The target was a DUF3108 domain-containing protein from Nitrincola.

Target sequence: MFKLTLVTLFTAGLLGTSSLQANQSESKTPDQVMHLYGDTLVFDVLRSGRTIGTHRLDFSEEQGMLRVDVEMDLNIRFMALFSYQYRYLASEWWSNGQLQRLDVRIDDDGDLTELSAQREGDYIHLVQGSQSRQIPAELLTTNHWNVALLSQSAVLNTLTGEISQLAVEFLGDATAPAGGKEVPVRQYRLGGELEDTDTWYDDQGRWLGMEFSARDDSRIRLINRTIGGQGE

Starting nanobody, numbered sequentially along the chain: QLQLVESGGGLVQPGGSLRLSCEASGFPVSRMYDYWYRQAPGKQRELVAFIGKGGSTNYADSVKGRFTISRDNAKNTVYLQMNSLRPEDTAIYYCVTIRATLLSILEYWGKGTPVTVSS

Here is the predicted structure of the unmutated complex.
């Protein structure tokens, strides 16, 4: 299982209810998000120091909603003859800081899965394979582009369709590579079943990367390509 | 936990045939990448044959046309059919399975089955 960490989070905390209310009151418009990131946010994905692909987010406005299109495209070569291929595609639609629609398609080395979600009044109707269910309408997804993630006690995991309980630990100030430079960041650890997942943001709340360790002791790291070099 | 058990080795005359079997437990071989390796005394291990998740195969040049790798998903077993055996095919043959996910690429090795080709 992908550690769910490219889009996943959290440990337990006292702040759940107030964090959700504060997050909703701080919702960002499409213009505010595109001011923060421009149209596109791109990371190189490294496995134990070797580039294996990219993680790309495209921000746009659709009928007043923020639309976020996510593509992760990875190729891990082994034995020189063959490769493992992973492709994740998601589209998220946001209005007033609340998820309106989510479409996810995953091609995990030929194993195809799909998940979709649609807001229906006070809940979100989620469909995964042959199953459907209702989930709370106020959940954020496991997207790191929205720094409000750090104050959540629960999120919708876009890889599994499950609600993940969150606890976030601040690890301190650090630096991280972005746009060919080392930039100042604040580093956080996302707890729970996602042990060893670190994520970091700059002082404007922009997502600059993440890192986690896989079961084979390899490290997966996202290095920001688009921020830092532009935002001197 | 994935386990691999090889069988079918033994003593055979030059020009003879053997079929090696590798029975897996703990995970379906149809979702894995499977290899046969061999190691002759005093030599490094060498890749003999490979079969991927989609059934694509590849062979070392020294065995092409003589050896065939195959998979029976119902029996969760990988085979190596070895024909026209030569003395230089004498080795311990290992079944190797790779479980590949984004989060890990883990190799599992059987204990090996000896093959001796001699007159």
């Amino acid at each position: 299982m992908f550690k769910l960490t490219l889009v996943t989070l959290f440990t337990a905390g006292l702040l759940g209810t107030s964090s959700l209310q504060a997050n909703q009151s701080e919702s960002k418009t499409p213009d505010q998000v595109m001011h923060l990131y421009g149209d596109t946010l791109v990371f190189d994905v490294l496995r134990s120091g070797r580039t294996i692909g990219t993680h790309r987010l495209d921000f746009s406005e659709e009928q007043g909603m923020l639309r976020v299109d996510v593509e992760m495209d990875l190729n891990i070569r082994f034995m020189a003859l063959f490769s493992y291929q992973y492709r994740y595609l998601a589209s998220e639609w946001w209005s007033n800081g609340q998820l309106q629609r989510l479409d996810v398609r995953i091609d995990d080395d030929g194993d195809l899965t799909e998940l979709s979600a649609q807001r229906e009044g006070d809940y979100i109707h989620l469909v995964q394979g042959s199953q459907s269910r209702q989930i709370p309408a106020e959940l954020l997804t496991t997207n790191h582009w929205n720094v409000a993630l750090l104050s959540q006690s629960a999120v919708l995991n876009t890889l599994t369709g499950e609600i993940s309980q969150l606890a976030v630990e601040f690890l301190g100030d650090a630096t991280a590579p972005a746009g060919g430079k080392e930039v100042p960041v604040r580093q956080y650890r996302l707890g729970g079943e996602l042990e060893d997942t670190d994520t970091w943001y700059d002082d404007q709340g922009r997502w600059l990367g993440m890192e986690f360790s896989a079961r084979d002791d390899s490290r997966i790291r996202l290095i920001n390509r688009t921020i830092g070099g532009q935002g001197e | 936990q994935l386990q691999l058990v090889e069988s079918g080795g033994g003593l055979v005359q030059p020009g003879g045939s053997l079929r090696l079997s590798c029975e897996a437990s703990g995970f379906p071989v149809s979702r894995m990448y499977d290899y046969w390796y061999r190691q002759a005394p005093g030599k490094q291990r060498e890749l003999v044959a490979f079969i991927g998740k989609g059934g694509s195969t590849n062979y070392a040049d020294s065995v092409k046309g003589r050896f065939t790798i195959s998979r029976d998903n119902a029996k969760n077993t990988v085979y190596l059919q070895m024909n026209s055996l030569r003395p230089e095919d004498t080795a311990i043959y290992y079944c190797v399975t790779i479980r590949a996910t984004l989060l890990s690429i883990l190799e599992y090795w059987g204990k090996g089955t000896p093959v001796t080709v001699s007159s």

All structures and effects on binding were computed rather than measured.

Were the binder to take on F50G, the prediction ran, binding would improve greatly. In CDR2, F50 had rested against target F82, whereas glycine only grazed target L81 and F82. Elsewhere, binder Y35 gained a hydrogen bond to the backbone of target A80, and binder V96 and E107 met target M79. The bulky ring had probably kept this hydrophobic target loop from settling against the nanobody. The mutant became the working design.

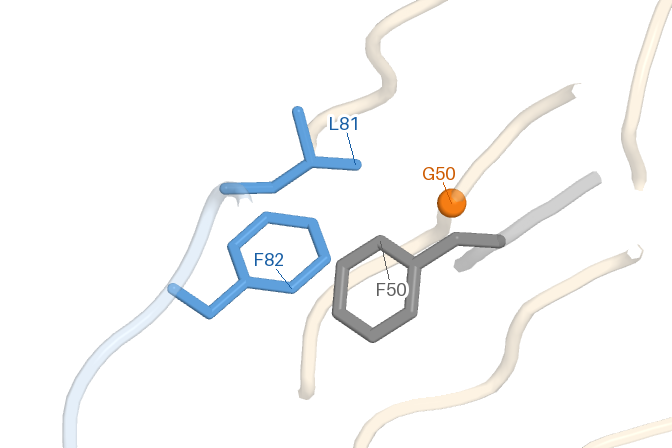
The F50G edit beside target L81 and F82, with the old side chain in gray, the new residue in orange and target residues in blue. Only one of the repeated predictions is pictured each time, with dashes for its possible hydrogen bonds; the text follows the consensus of the predictions, so the two can differ.

Introduced into the working design, Y33F produced a large loss in predicted binding. The CDR1 tyrosine had lain against target F78, F82 and D109, hydrogen bonding to the last. Phenylalanine kept the aromatic neighbors and added target S83 and Y84, but lost D109. The hydrogen bonds from binder Y35 and K53 to the target backbone also disappeared, suggesting that one hydroxyl helped align a wider network. Tyrosine was retained.

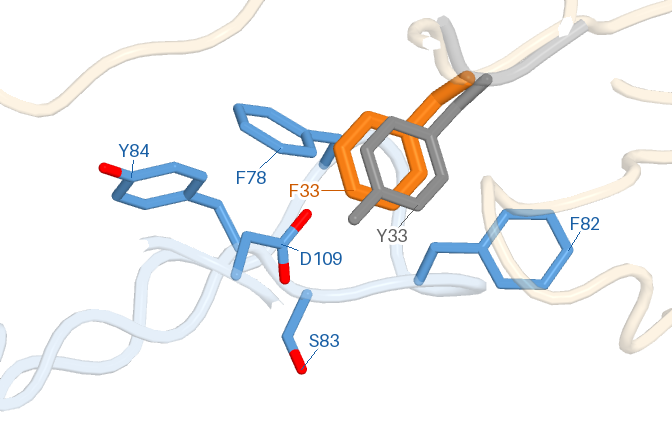
The Y33F edit with target F78, F82, S83, Y84 and D109.

Within the binder, the I105S change sharply decreased modelled affinity. This CDR3 isoleucine had touched target R47, I76, F78 and Y84, of which serine reached only F78. The backbone hydrogen bond to target D216 survived, although binder K53 lost its bond to the backbone of target D109. A small polar group seemed unable to cover this largely hydrophobic patch, and the edit was dropped.

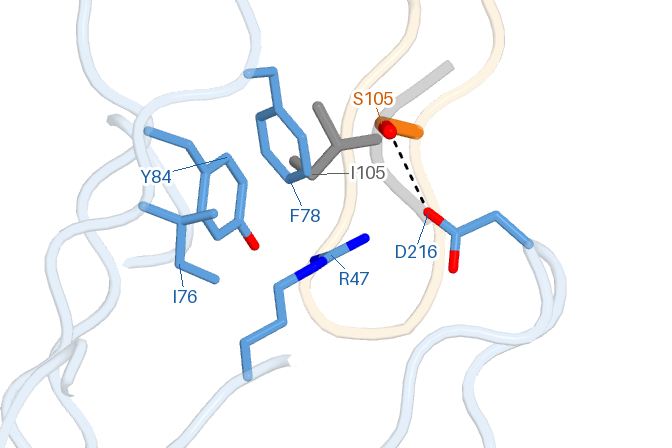
The I105S edit with target R47, I76, F78, Y84 and D216.

When binding was assessed for E107M, the mutant was predicted to bind about as strongly as the working design. Glutamate and methionine at this CDR3 position both leaned on target M79, so the contact apparently depended little on charge. E107 stayed.

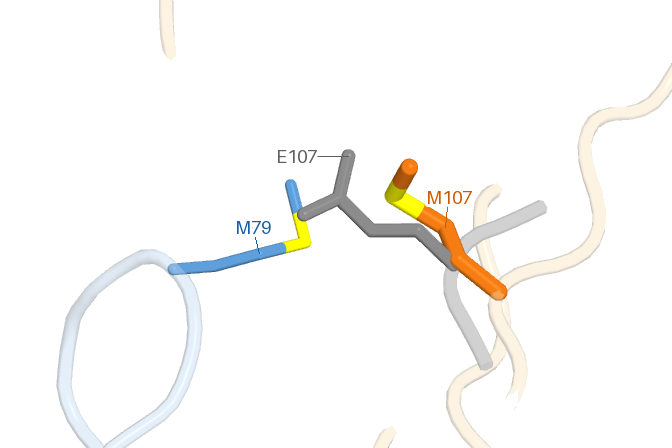
The E107M edit with target M79.

On assessment, I98V outperformed the working design in predicted binding. Valine, which has the same branching as isoleucine but one carbon fewer, preserved the contacts of this CDR3 position with target F78 and M79. A slightly smaller side chain may have fitted more easily, but the contacts did not explain the gain. The edit was carried forward alongside F50G.

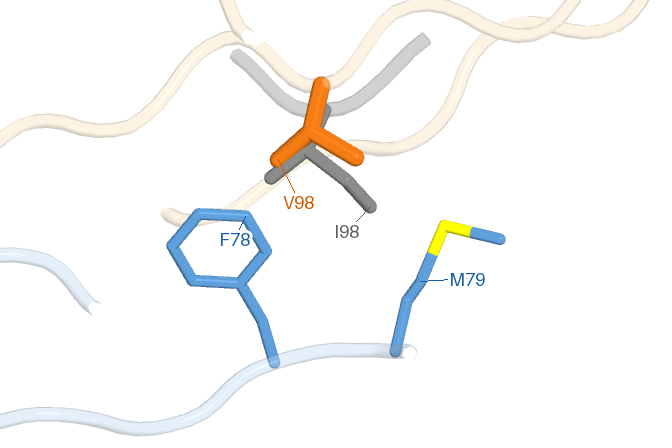
The I98V edit with target F78 and M79.

Had the binder taken on I105Y, the expected result would have been a large loss of binding. Tyrosine held on to target F78 and kept the backbone hydrogen bond to target D216, but gave up target I76, just as serine had. With both a smaller and a larger residue disfavored, the site appeared to select for the branched, aliphatic shape of isoleucine, which was kept.

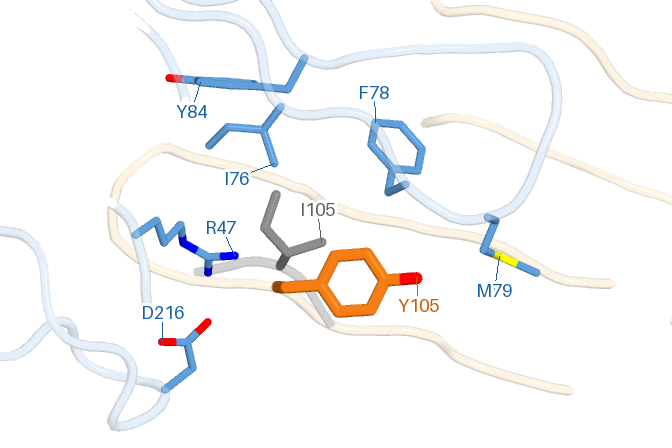
The I105Y edit with target R47, I76, F78, M79, Y84 and D216.

Placed in the working design, D34N produced essentially no change in computed binding. Neither aspartate nor asparagine at this CDR1 position made lasting contact with the target, consistent with the charge mattering little there. The edit was not adopted.

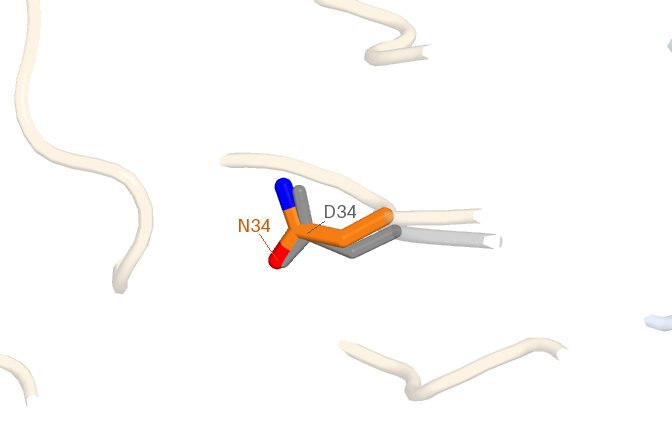
The D34N edit, with no target residue near enough to be drawn.

The G52S change in the binder's CDR2 left its predicted affinity about the same. Glycine had only brushed target F82, while serine sat against it, and binder W109 gained a contact with target M79. The added contacts brought no evident benefit, and the working design kept its glycine.

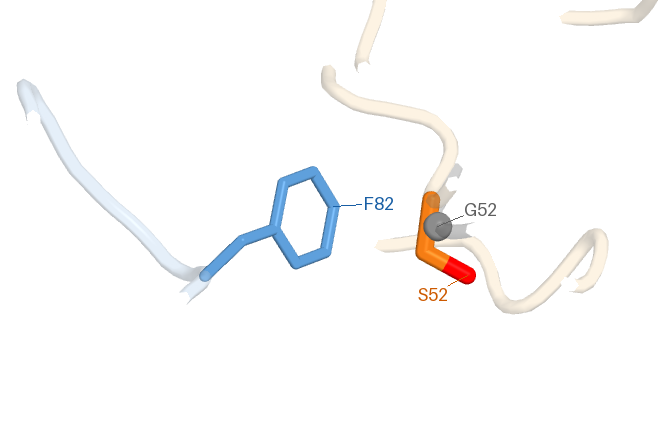
The G52S edit with target F82.

Binding was next evaluated for A100L, and this mutant was expected to bind far less strongly than the working design. The CDR3 alanine had nestled against target F78 and Y84, and leucine extended to target D109 as well. Its neighbors found new partners: binder T101 and L102 made backbone hydrogen bonds to target Y84 and D108, respectively, and binder L103 reached target L74. Yet binder Y35 lost its bond to target A80, binder V96 left target M79, and binder L102 no longer packed against target Y84. The extra bulk probably displaced the binder from a close fit, at a cost the new contacts could not repay. Alanine remained.

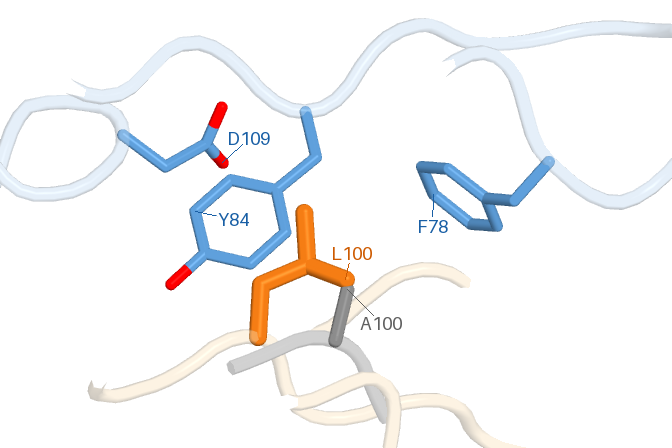
The A100L edit with target F78, Y84 and D109.

Assessed in turn, L102D surpassed the working design in modelled binding. The CDR3 leucine had lain against target Y84 and Y86. Aspartate surrendered that packing, kept the backbone hydrogen bond to target Y84 and added another to target D108. Binder T101 also bonded to D108, while binder L103 exchanged its backbone bond with target R215 for one with Y84 and came to rest on Y86. The gain plausibly arose from a rearranged loop with better hydrogen bonding, since the new charge formed no salt bridge. The edit joined the working design.

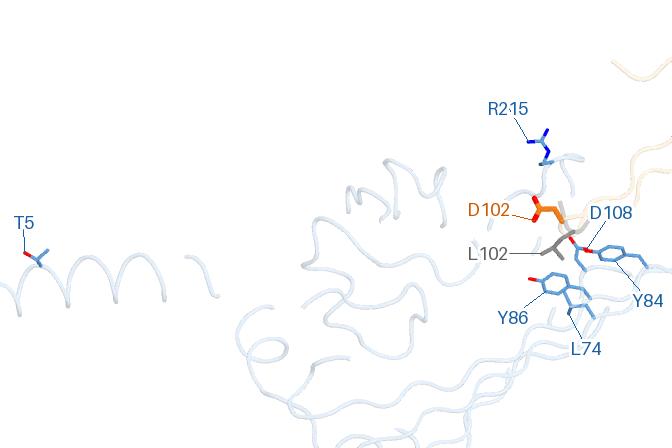
The L102D edit with target T5, L74, Y84, Y86, D108 and R215.

Were Y33L made in the binder, the calculation indicated, binding would fall steeply. Leucine still met target F78 and F82 but offered no hydrogen bond to target D109. Binder R31 lost its salt bridge with target D111, and binder Y35 let go of target A80 and L81, though binder L106 gained a contact with target R215. Hydrophobic contact alone seemed insufficient at position 33, and the mutant was set aside.

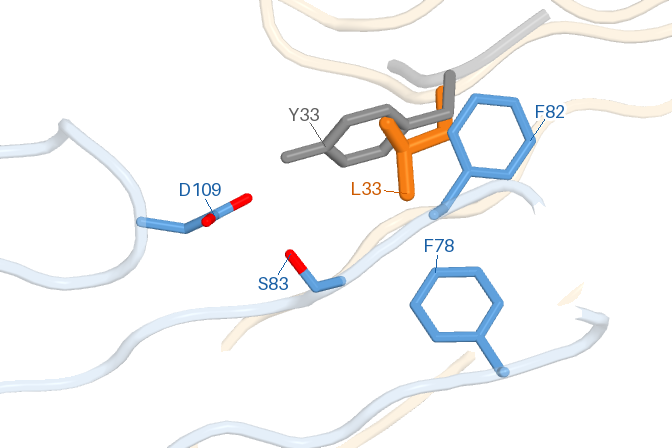
The Y33L edit with target F78, F82, S83 and D109.

Built into the working design, G52F produced a loss in predicted binding. The new ring pressed against target L81 and F82, where glycine had made little contact, but binder Y35 parted from target A80 and L81, and binder V96 from target M79. Since serine had been tolerated, size was the likely difficulty, with a ring here holding the target loop away much as F50 seemed to have done. The edit was discarded.

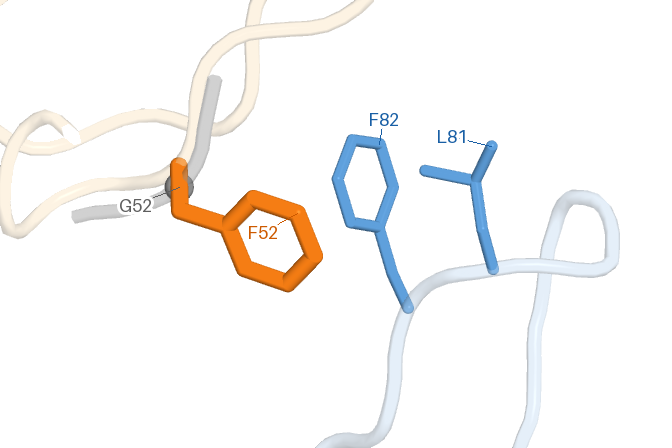
The G52F edit with target L81 and F82.

Within the binder, I51M did not appreciably alter computed affinity. Both side chains at this CDR2 position only skimmed target F82, which presumably left little to gain or lose. Isoleucine stayed in place.

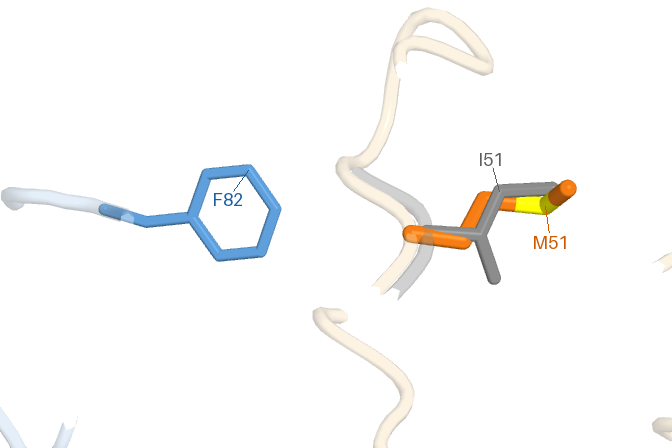
The I51M edit with target F82.

For Y33R, binding to the target was predicted to be far weaker than that of the working design. Arginine kept target F78 and F82 as neighbors, formed a salt bridge with target D109 and bonded to the backbone of target S83. Even so, binder Y35 lost its hold on target A80 and L81. Every replacement of Y33 had broken that bond to A80, suggesting that the rigid ring and terminal hydroxyl together set a geometry that charge pairing could not reproduce. Tyrosine was again retained.

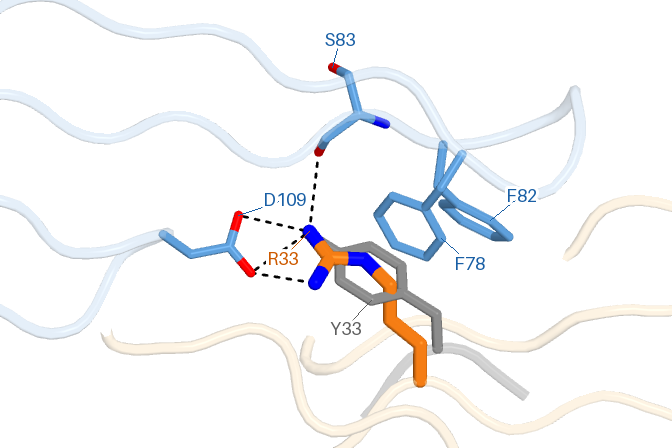
The Y33R edit with target F78, F82, S83 and D109.

When T101S was assessed, the binder performed much like the working design in predicted binding. The CDR3 threonine had hydrogen bonded to target D108, whereas serine made only glancing contact with target Y84 and D108. The salt bridge between binder R31 and target D111 was lost too, so neither interaction appeared essential. The edit was not carried forward.

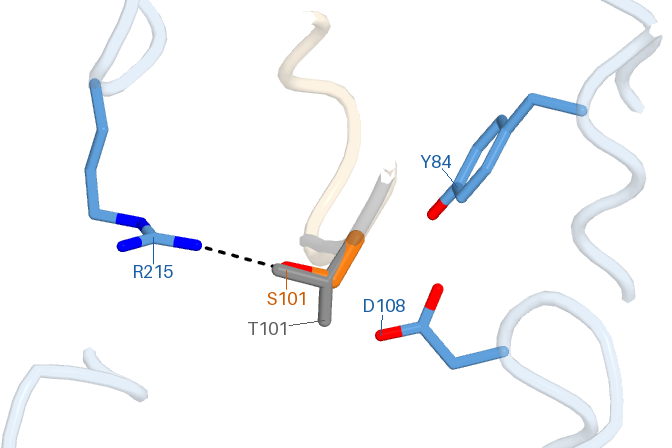
The T101S edit with target Y84, D108 and R215.

The best design of the series was F50G/I98V/L102D, which had a confidently modelled interface and was predicted to bind far better than the starting nanobody.

Final sequence: QLQLVESGGGLVQPGGSLRLSCEASGFPVSRMYDYWYRQAPGKQRELVAGIGKGGSTNYADSVKGRFTISRDNAKNTVYLQMNSLRPEDTAIYYCVTVRATDLSILEYWGKGTPVTVSS

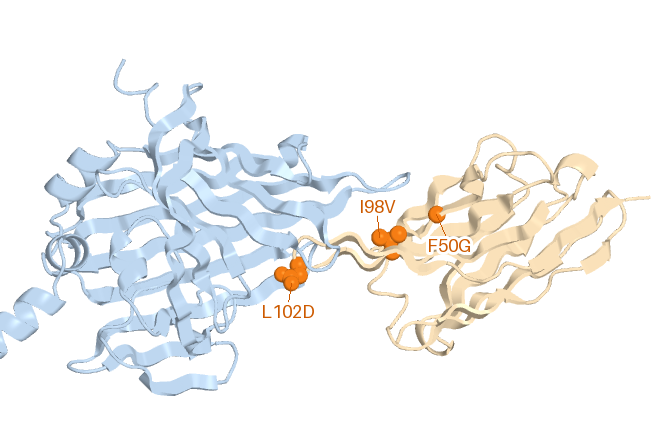
The whole final complex, with the target in pale blue, the binder in pale orange and the side chains that differ from the start as orange spheres.

The predictions favored a binder that received the target's F78 to F82 loop closely, surrounding it with binder Y33, Y35, Y37, L47, N58, V96 and V98. Room seemed as valuable as contact there: glycine was preferred to phenylalanine at binder position 50, glycine or serine suited position 52, and valine was preferred to isoleucine at 98. Position 33 called for tyrosine, which joined aromatic packing to a hydrogen bond with target D109. Along the target's strands, the favored CDR3 had a small alanine at 100, aspartate at 102 within a run of backbone hydrogen bonds, and isoleucine at 105 against target I76 and F78. Binder positions 34, 51, 101 and 107 tolerated the edits tried. The predictions counseled against bulk at binder positions 50, 52 and 100, against replacing Y33 or I105, and against new contacts that came at the expense of the hydrogen bond between binder Y35 and target A80.